Engineer: The target is a BON domain-containing protein from Bacteroidota, possibly just one domain of it.

Target sequence: MKKALAMAALALAVSFGTVACKKKVTDAELQTQATTVVTSNPNASVEVKDGTAHLSGTFADEASRDQMLASLKAIPGIKEVMDMSTIAAAPVVETVSAVDPAVQQKVADAVKDFPSVNVEVVNGELTLTGNVSPEQARKIKMSVDALQAGTVNYNYTVK

Starting 70-residue minibinder: NHDDDEEELARILIRELRELIRQNRRIIRRAYQIMPKMNPKNRKIIRKVVREQIAEIILYELIIALLLAD

What site does it occupy?

Analyst: Its two helices and connecting loop meet a helical stretch from target A28 to T36, a loop and strand around target P42 to S45, and the target's largely hydrophobic N-terminal region. All structures and binding effects here are computed predictions, not laboratory measurements.

Engineer: Where does a design with I45F, V49I, Y60E and D70L land against the start, our first baseline?

Analyst: Below it, by prediction. In helix 2, the larger F45 leaves target Q31 for target V46 and E47, while I49 keeps the same partners. E60 and L70 gain contacts, but the binder shifts and its I34 and I46 lose packing.

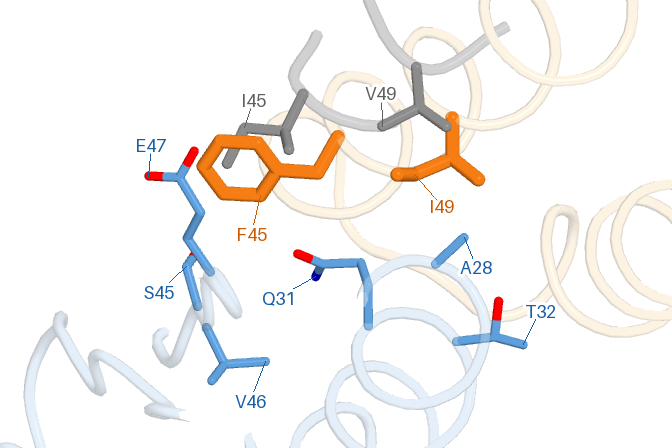
I45F and V49I with target A28, Q31 and V46; old side chains are gray, new ones orange and target residues blue. The close-ups each come from a single predicted structure, whose polar contacts are dashed; only those that persist from model to model count as bonds in the text.

Engineer: Is a design with L9N, V49K, L59Y and I63K a poorer binder?

Analyst: Yes, it is predicted to be poorer. Binder K49 gives up valine's packing against target A28 and hydrogen-bonds to the backbone of target V48. The other replacements make no steady contact, and binder L13 leaves target L10.

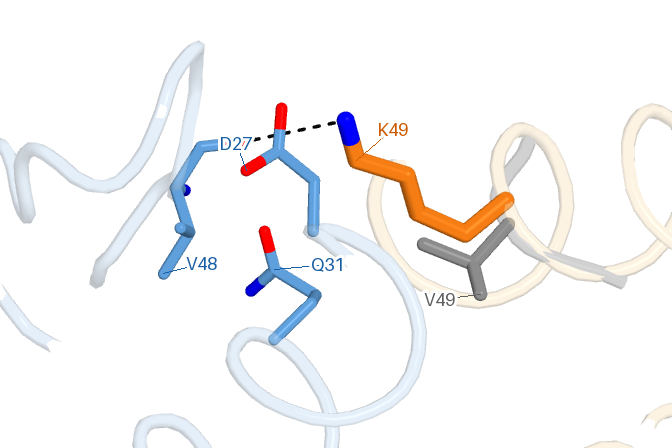
V49K with target Q31 and V48, the old binder overlaid on the new pose.

Engineer: After E6N and A31L, how well does it bind?

Analyst: Less well, the prediction suggests. In helix 1, N6 loses glutamate's contact with target K3. The bulkier L31 rests against target T32, but binder I34, I45 and V49 lose contacts, perhaps through crowding.

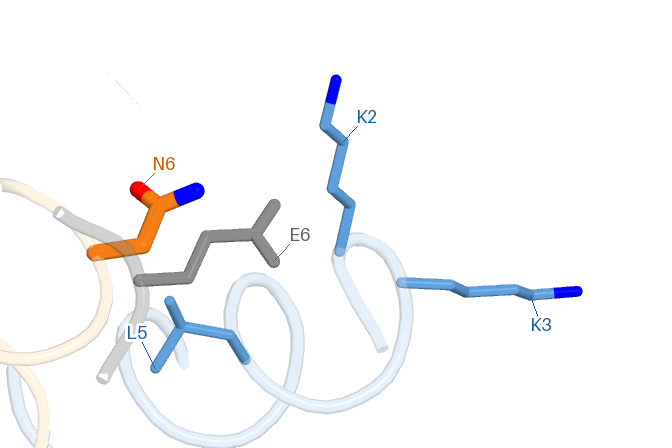
E6N with target K2, K3 and L5.

Engineer: Would ordering E6Y with I27M give me a better binder?

Analyst: No, a worse one is expected. M27 keeps target A28 and E29 and adds target T32, while Y6 loses target K3. Removing a negative charge near that lysine may hurt, though neither design isolates it.

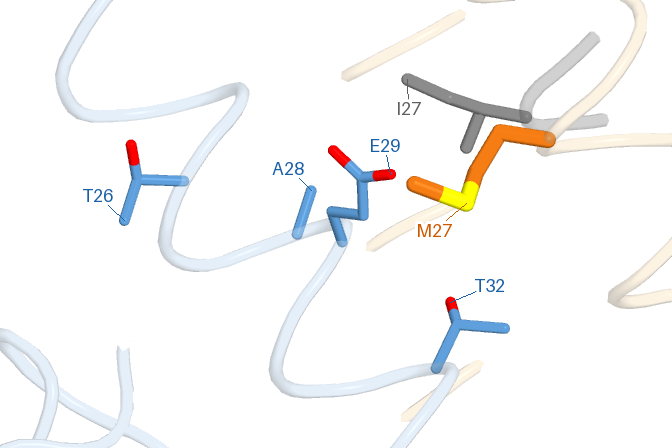
I27M with target A28, E29 and T32.

Engineer: Does it attach better after E16L and N42T?

Analyst: No, far less well in the prediction, with no reliable placement. Binder E16 has no steady contact in the baseline, but N42, early in helix 2, hydrogen-bonds to target S45 and the backbone of target A44. Threonine may lack the reach to substitute.

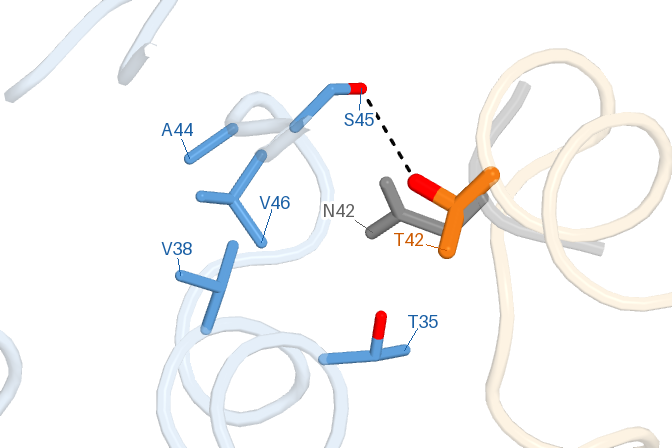
N42T with target T35, A44 and S45.

Engineer: Assume I28V, N42Q, Y60K and I63A go in. Is binding predicted to drop?

Analyst: No, it is predicted to rise, and this becomes the baseline. Q42 keeps an amide but reaches one carbon farther, hydrogen-bonding to target T35 and the backbone of target V46. Small A63 fits against target A9, while V28 and K60 have no steady partners. No single replacement can take the credit.

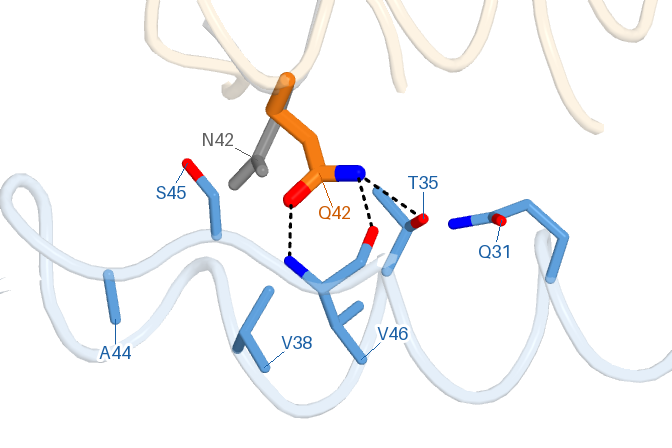
N42Q with target T35, S45 and V46.

Engineer: Where does adding D5Y and Q23R land?

Analyst: Above the baseline in predicted binding, so both carry forward. In helix 1, Q23 only grazes target E29, whereas the long, positive R23 forms a salt bridge with it, hydrogen-bonds to target T26 and lies against target V25. Y5 has no steady contact. The binder also shifts, giving its L9 and L13 more hydrophobic packing.

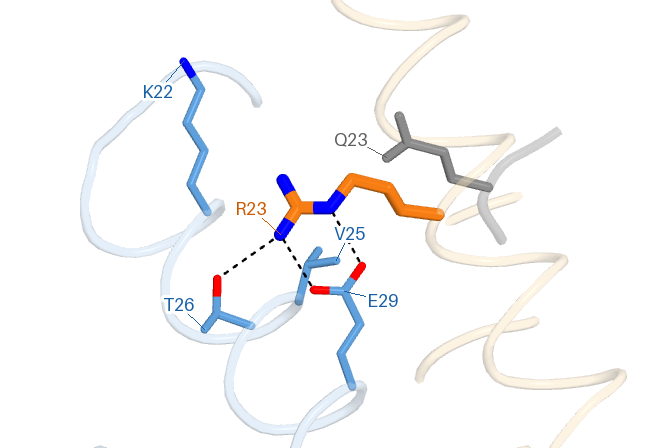
Q23R with target V25, T26 and E29.

Engineer: Is a design with I34H and L66Y poorer than this new baseline?

Analyst: Yes, far poorer, as modelled. The more polar H34 loses isoleucine's packing against target T35. Near the binder's end, Y66 reaches target K3 and A6, but binder L9, L13 and L17 all lose contacts as the pose moves.

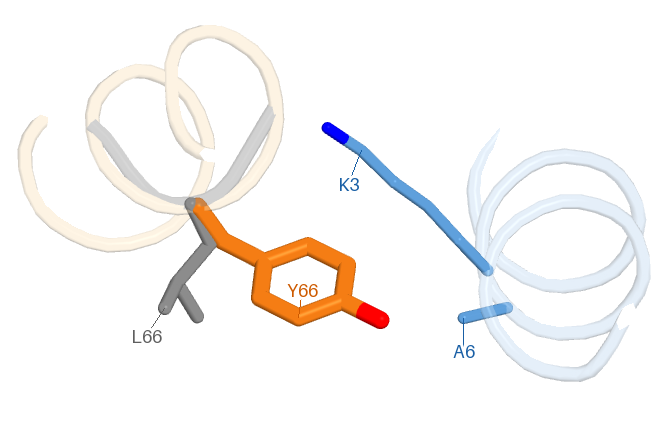
L66Y with target K3 and A6, the old binder overlaid on the new pose.

Engineer: How well does it bind after Y32R, K37R, I46L and K60A?

Analyst: Much less well, by prediction. L46, branched differently from isoleucine, keeps target T35 but loses target Q31. R37 leaves target T39, short A60 no longer reaches target F16, and position 32 still has no steady partner. Binder L9 and L13 lose packing too.

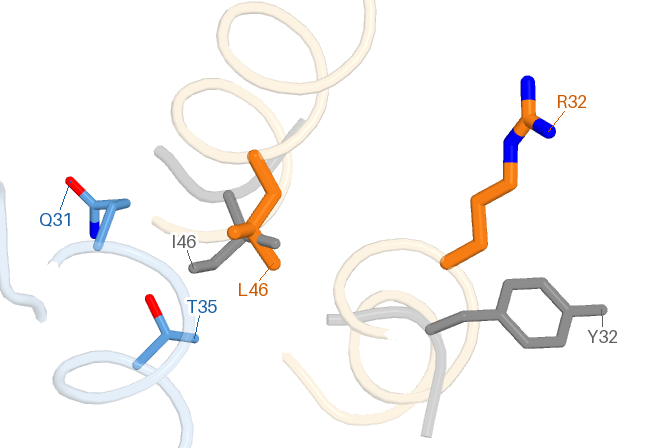
I46L and Y32R with target Q31 and T35.

Engineer: Would ordering R30Q, I34S, K41T and K60Y improve on the baseline?

Analyst: No, a far worse binder is expected. The first three shorten side chains, loosening or removing packing against target T32, T35 and S45, respectively. T41 also lacks lysine's hydrogen bond to target S56, and Y60 leaves target F16.

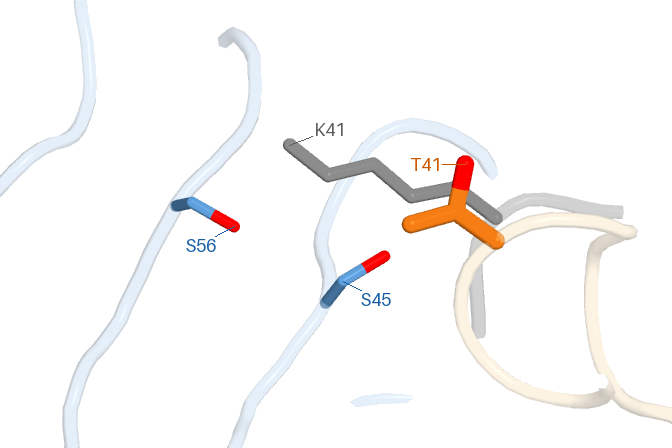
K41T with target S45 and S56.

Engineer: Does it attach better with D3E, L9M, R23N and I45Y?

Analyst: No, predicted attachment is much weaker. Short, neutral N23 loses the salt bridge to target E29 and the hydrogen bond to target T26, while M9 leaves target L10. Y45 adds target Q31, apparently without compensating, and position 3 still makes no steady contact.

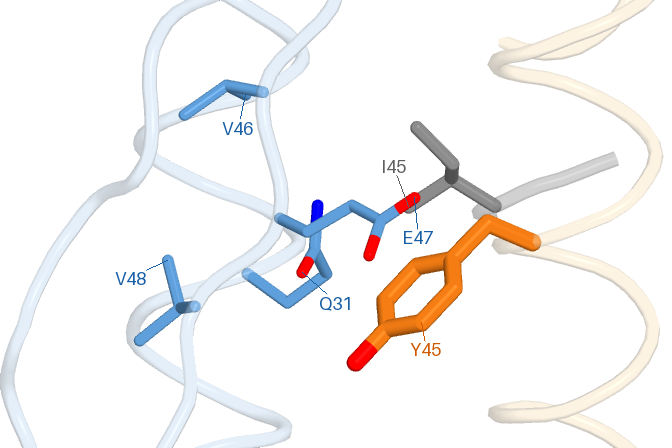
I45Y with target Q31 and E47.

Engineer: Assume R23L and Q53Y are introduced. Is binding predicted to drop?

Analyst: Yes, sharply, and no dependable pose emerges. Leucine cannot supply R23's charge or hydrogen bond. Tyrosine also adds bulk in helix 2, where Q53 only brushes target A28, so either could be responsible.

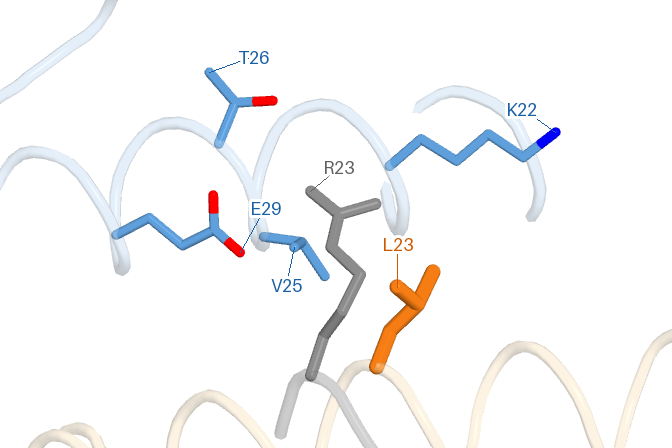
R23L with target V25, T26 and E29.

Engineer: Where does I45N with Q53F land?

Analyst: Far below the baseline in the prediction, with its placement uncertain. Polar asparagine replaces the isoleucine lying against target E47, and a ring at binder position 53 might crowd target A28. Without a trustworthy pose, these explanations remain guesses.

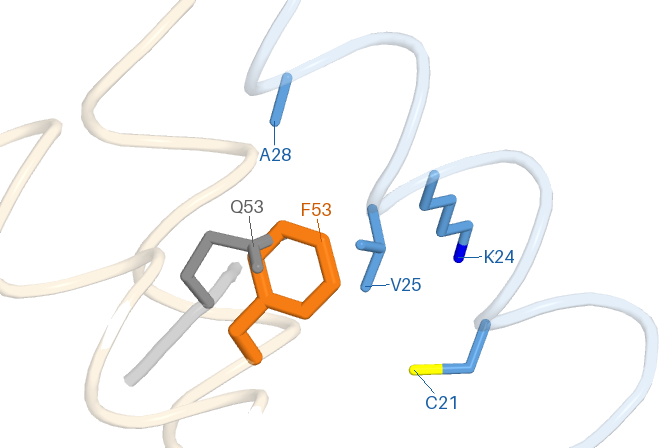
Q53F with target V25 and A28.

Engineer: Do L13V, N39Q, K41S and A63M make a poorer binder?

Analyst: Yes, a much poorer one is predicted. Smaller V13 keeps target L10 but loses target A13 and V14, and S41 loses the bond to target S56. In the loop, Q39 keeps the backbone hydrogen bond to target A44 but not to target P42. M63 moves from target L12 to target A13.

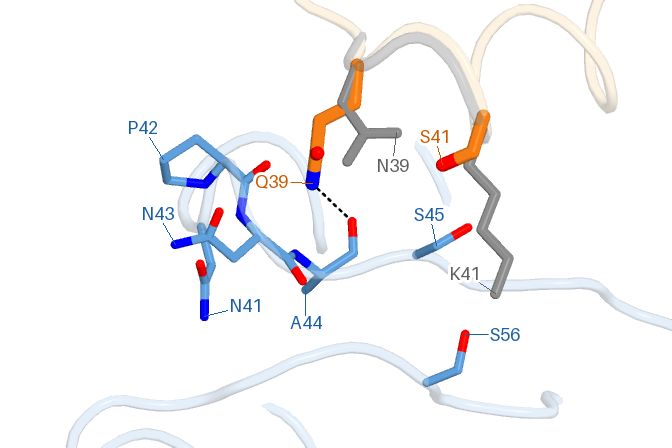
N39Q and K41S with target P42, A44, S45 and S56.

Engineer: After L13Y and Q42I, how well does it bind?

Analyst: Probably far less well, and the prediction finds no convincing arrangement. Isoleucine's side chain cannot reproduce Q42's hydrogen bonds, and tyrosine may be too large for L13's place against target L10, A13 and V14.

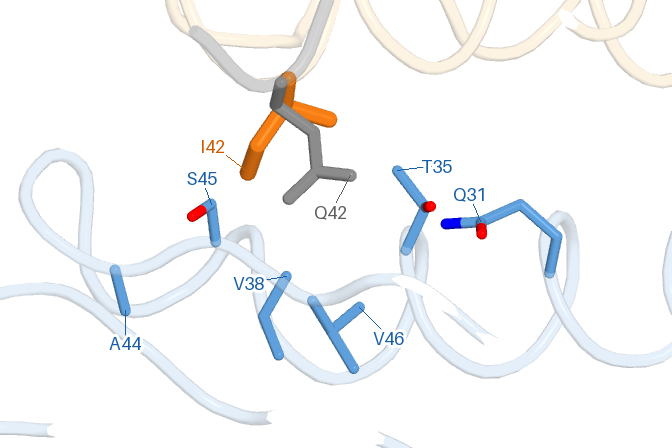
Q42I with target T35, S45 and V46.

Engineer: Would ordering L9F, I27W, I46M and D70E get me a better binder?

Analyst: No, a far worse one, as computed. W27 adds hydrogen bonds to target T32 and the backbone of target A28, and E70 meets target M1. However, the binder shifts, F9 loses target L10, M46 loses target T35, and binder L13 and L17 shed packing. New hydrogen bonds need not improve the whole interface.

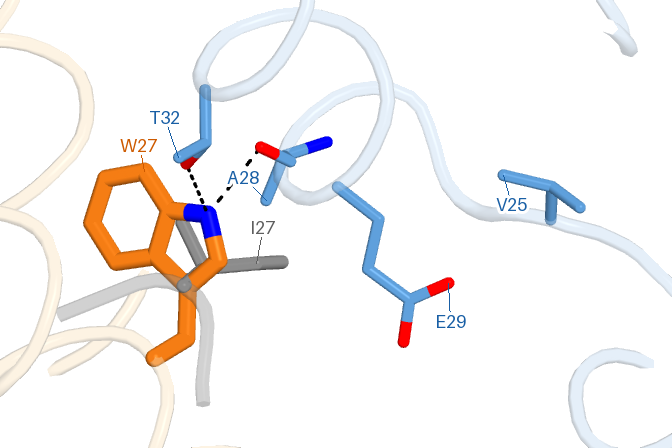
I27W with target A28, E29 and T32.

Engineer: Does it attach better after L13I, E16K, I27H and N39T?

Analyst: No, it is modelled as far weaker, with no settled pose. K16 reverses the charge that pairs with target K22 in the baseline, so repulsion is plausible. T39 removes the loop's backbone-binding amide, while I13 and H27 reshape packing positions.

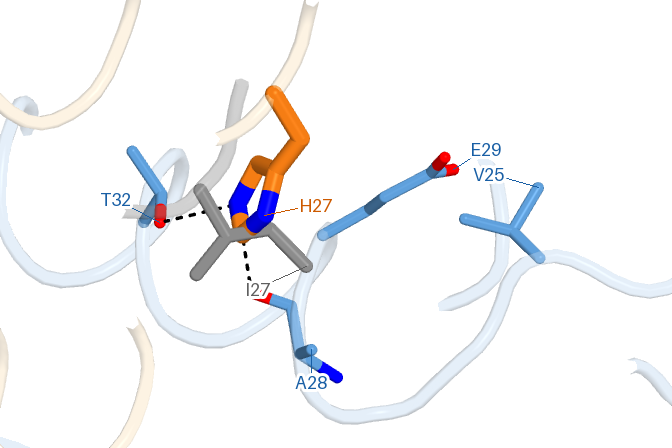
I27H with target A28 and E29.

Engineer: Assume I46L and Q53Y go in. Is binding predicted to drop?

Analyst: Yes, steeply, again without a credible pose. Leucine may fit target Q31 and T35 less well than I46 does. Every design with an aromatic residue at binder position 53 lacks a reliable placement, although each carries another replacement too.

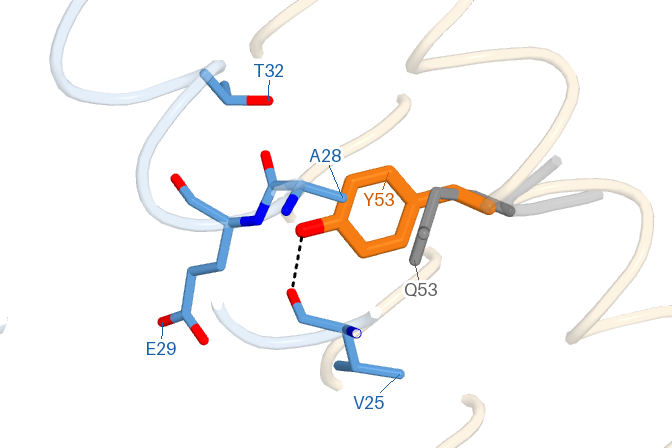
Q53Y with target V25 and A28.

Engineer: Which design is best overall?

Analyst: The one carrying D5Y, Q23R, I28V, N42Q, Y60K and I63A. It is predicted to bind far better than the start, with a confidently modelled interface.

Its sequence: NHDDYEEELARILIRELRELIRRNRRIVRRAYQIMPKMNPKQRKIIRKVVREQIAEIILKELAIALLLAD

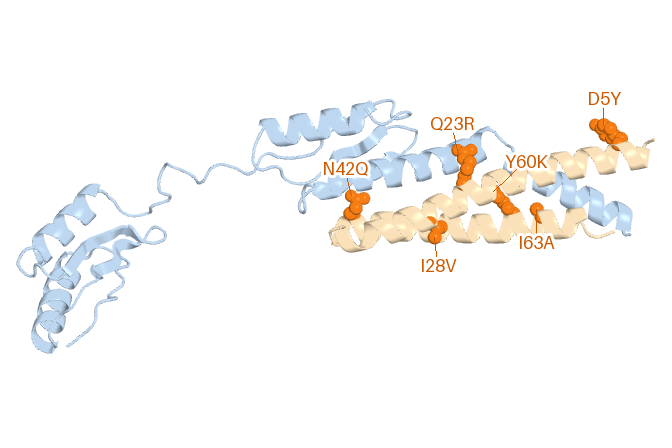
The final complex, with the target pale blue, the binder pale orange and side chains changed from the start as orange spheres.

Engineer: What does this target want from a binder?

Analyst: The predictions favor leucines at binder positions 9, 13 and 17 against the hydrophobic patch of target L10, A13, V14 and F16. They favor complementary charges, with binder E16 facing target K22 and binder R23 and R26 facing target E29. Isoleucines at 27, 34 and 46 cover the target helix from A28 to T35, while binder N39, K41 and Q42 supply hydrogen bonds around the target's loop and strands.

They disfavor shortening those contacting side chains, removing the charge at 23, losing the amide at 42 and putting a ring at 53. Because the replacements come in groups, each single-position preference is an inference.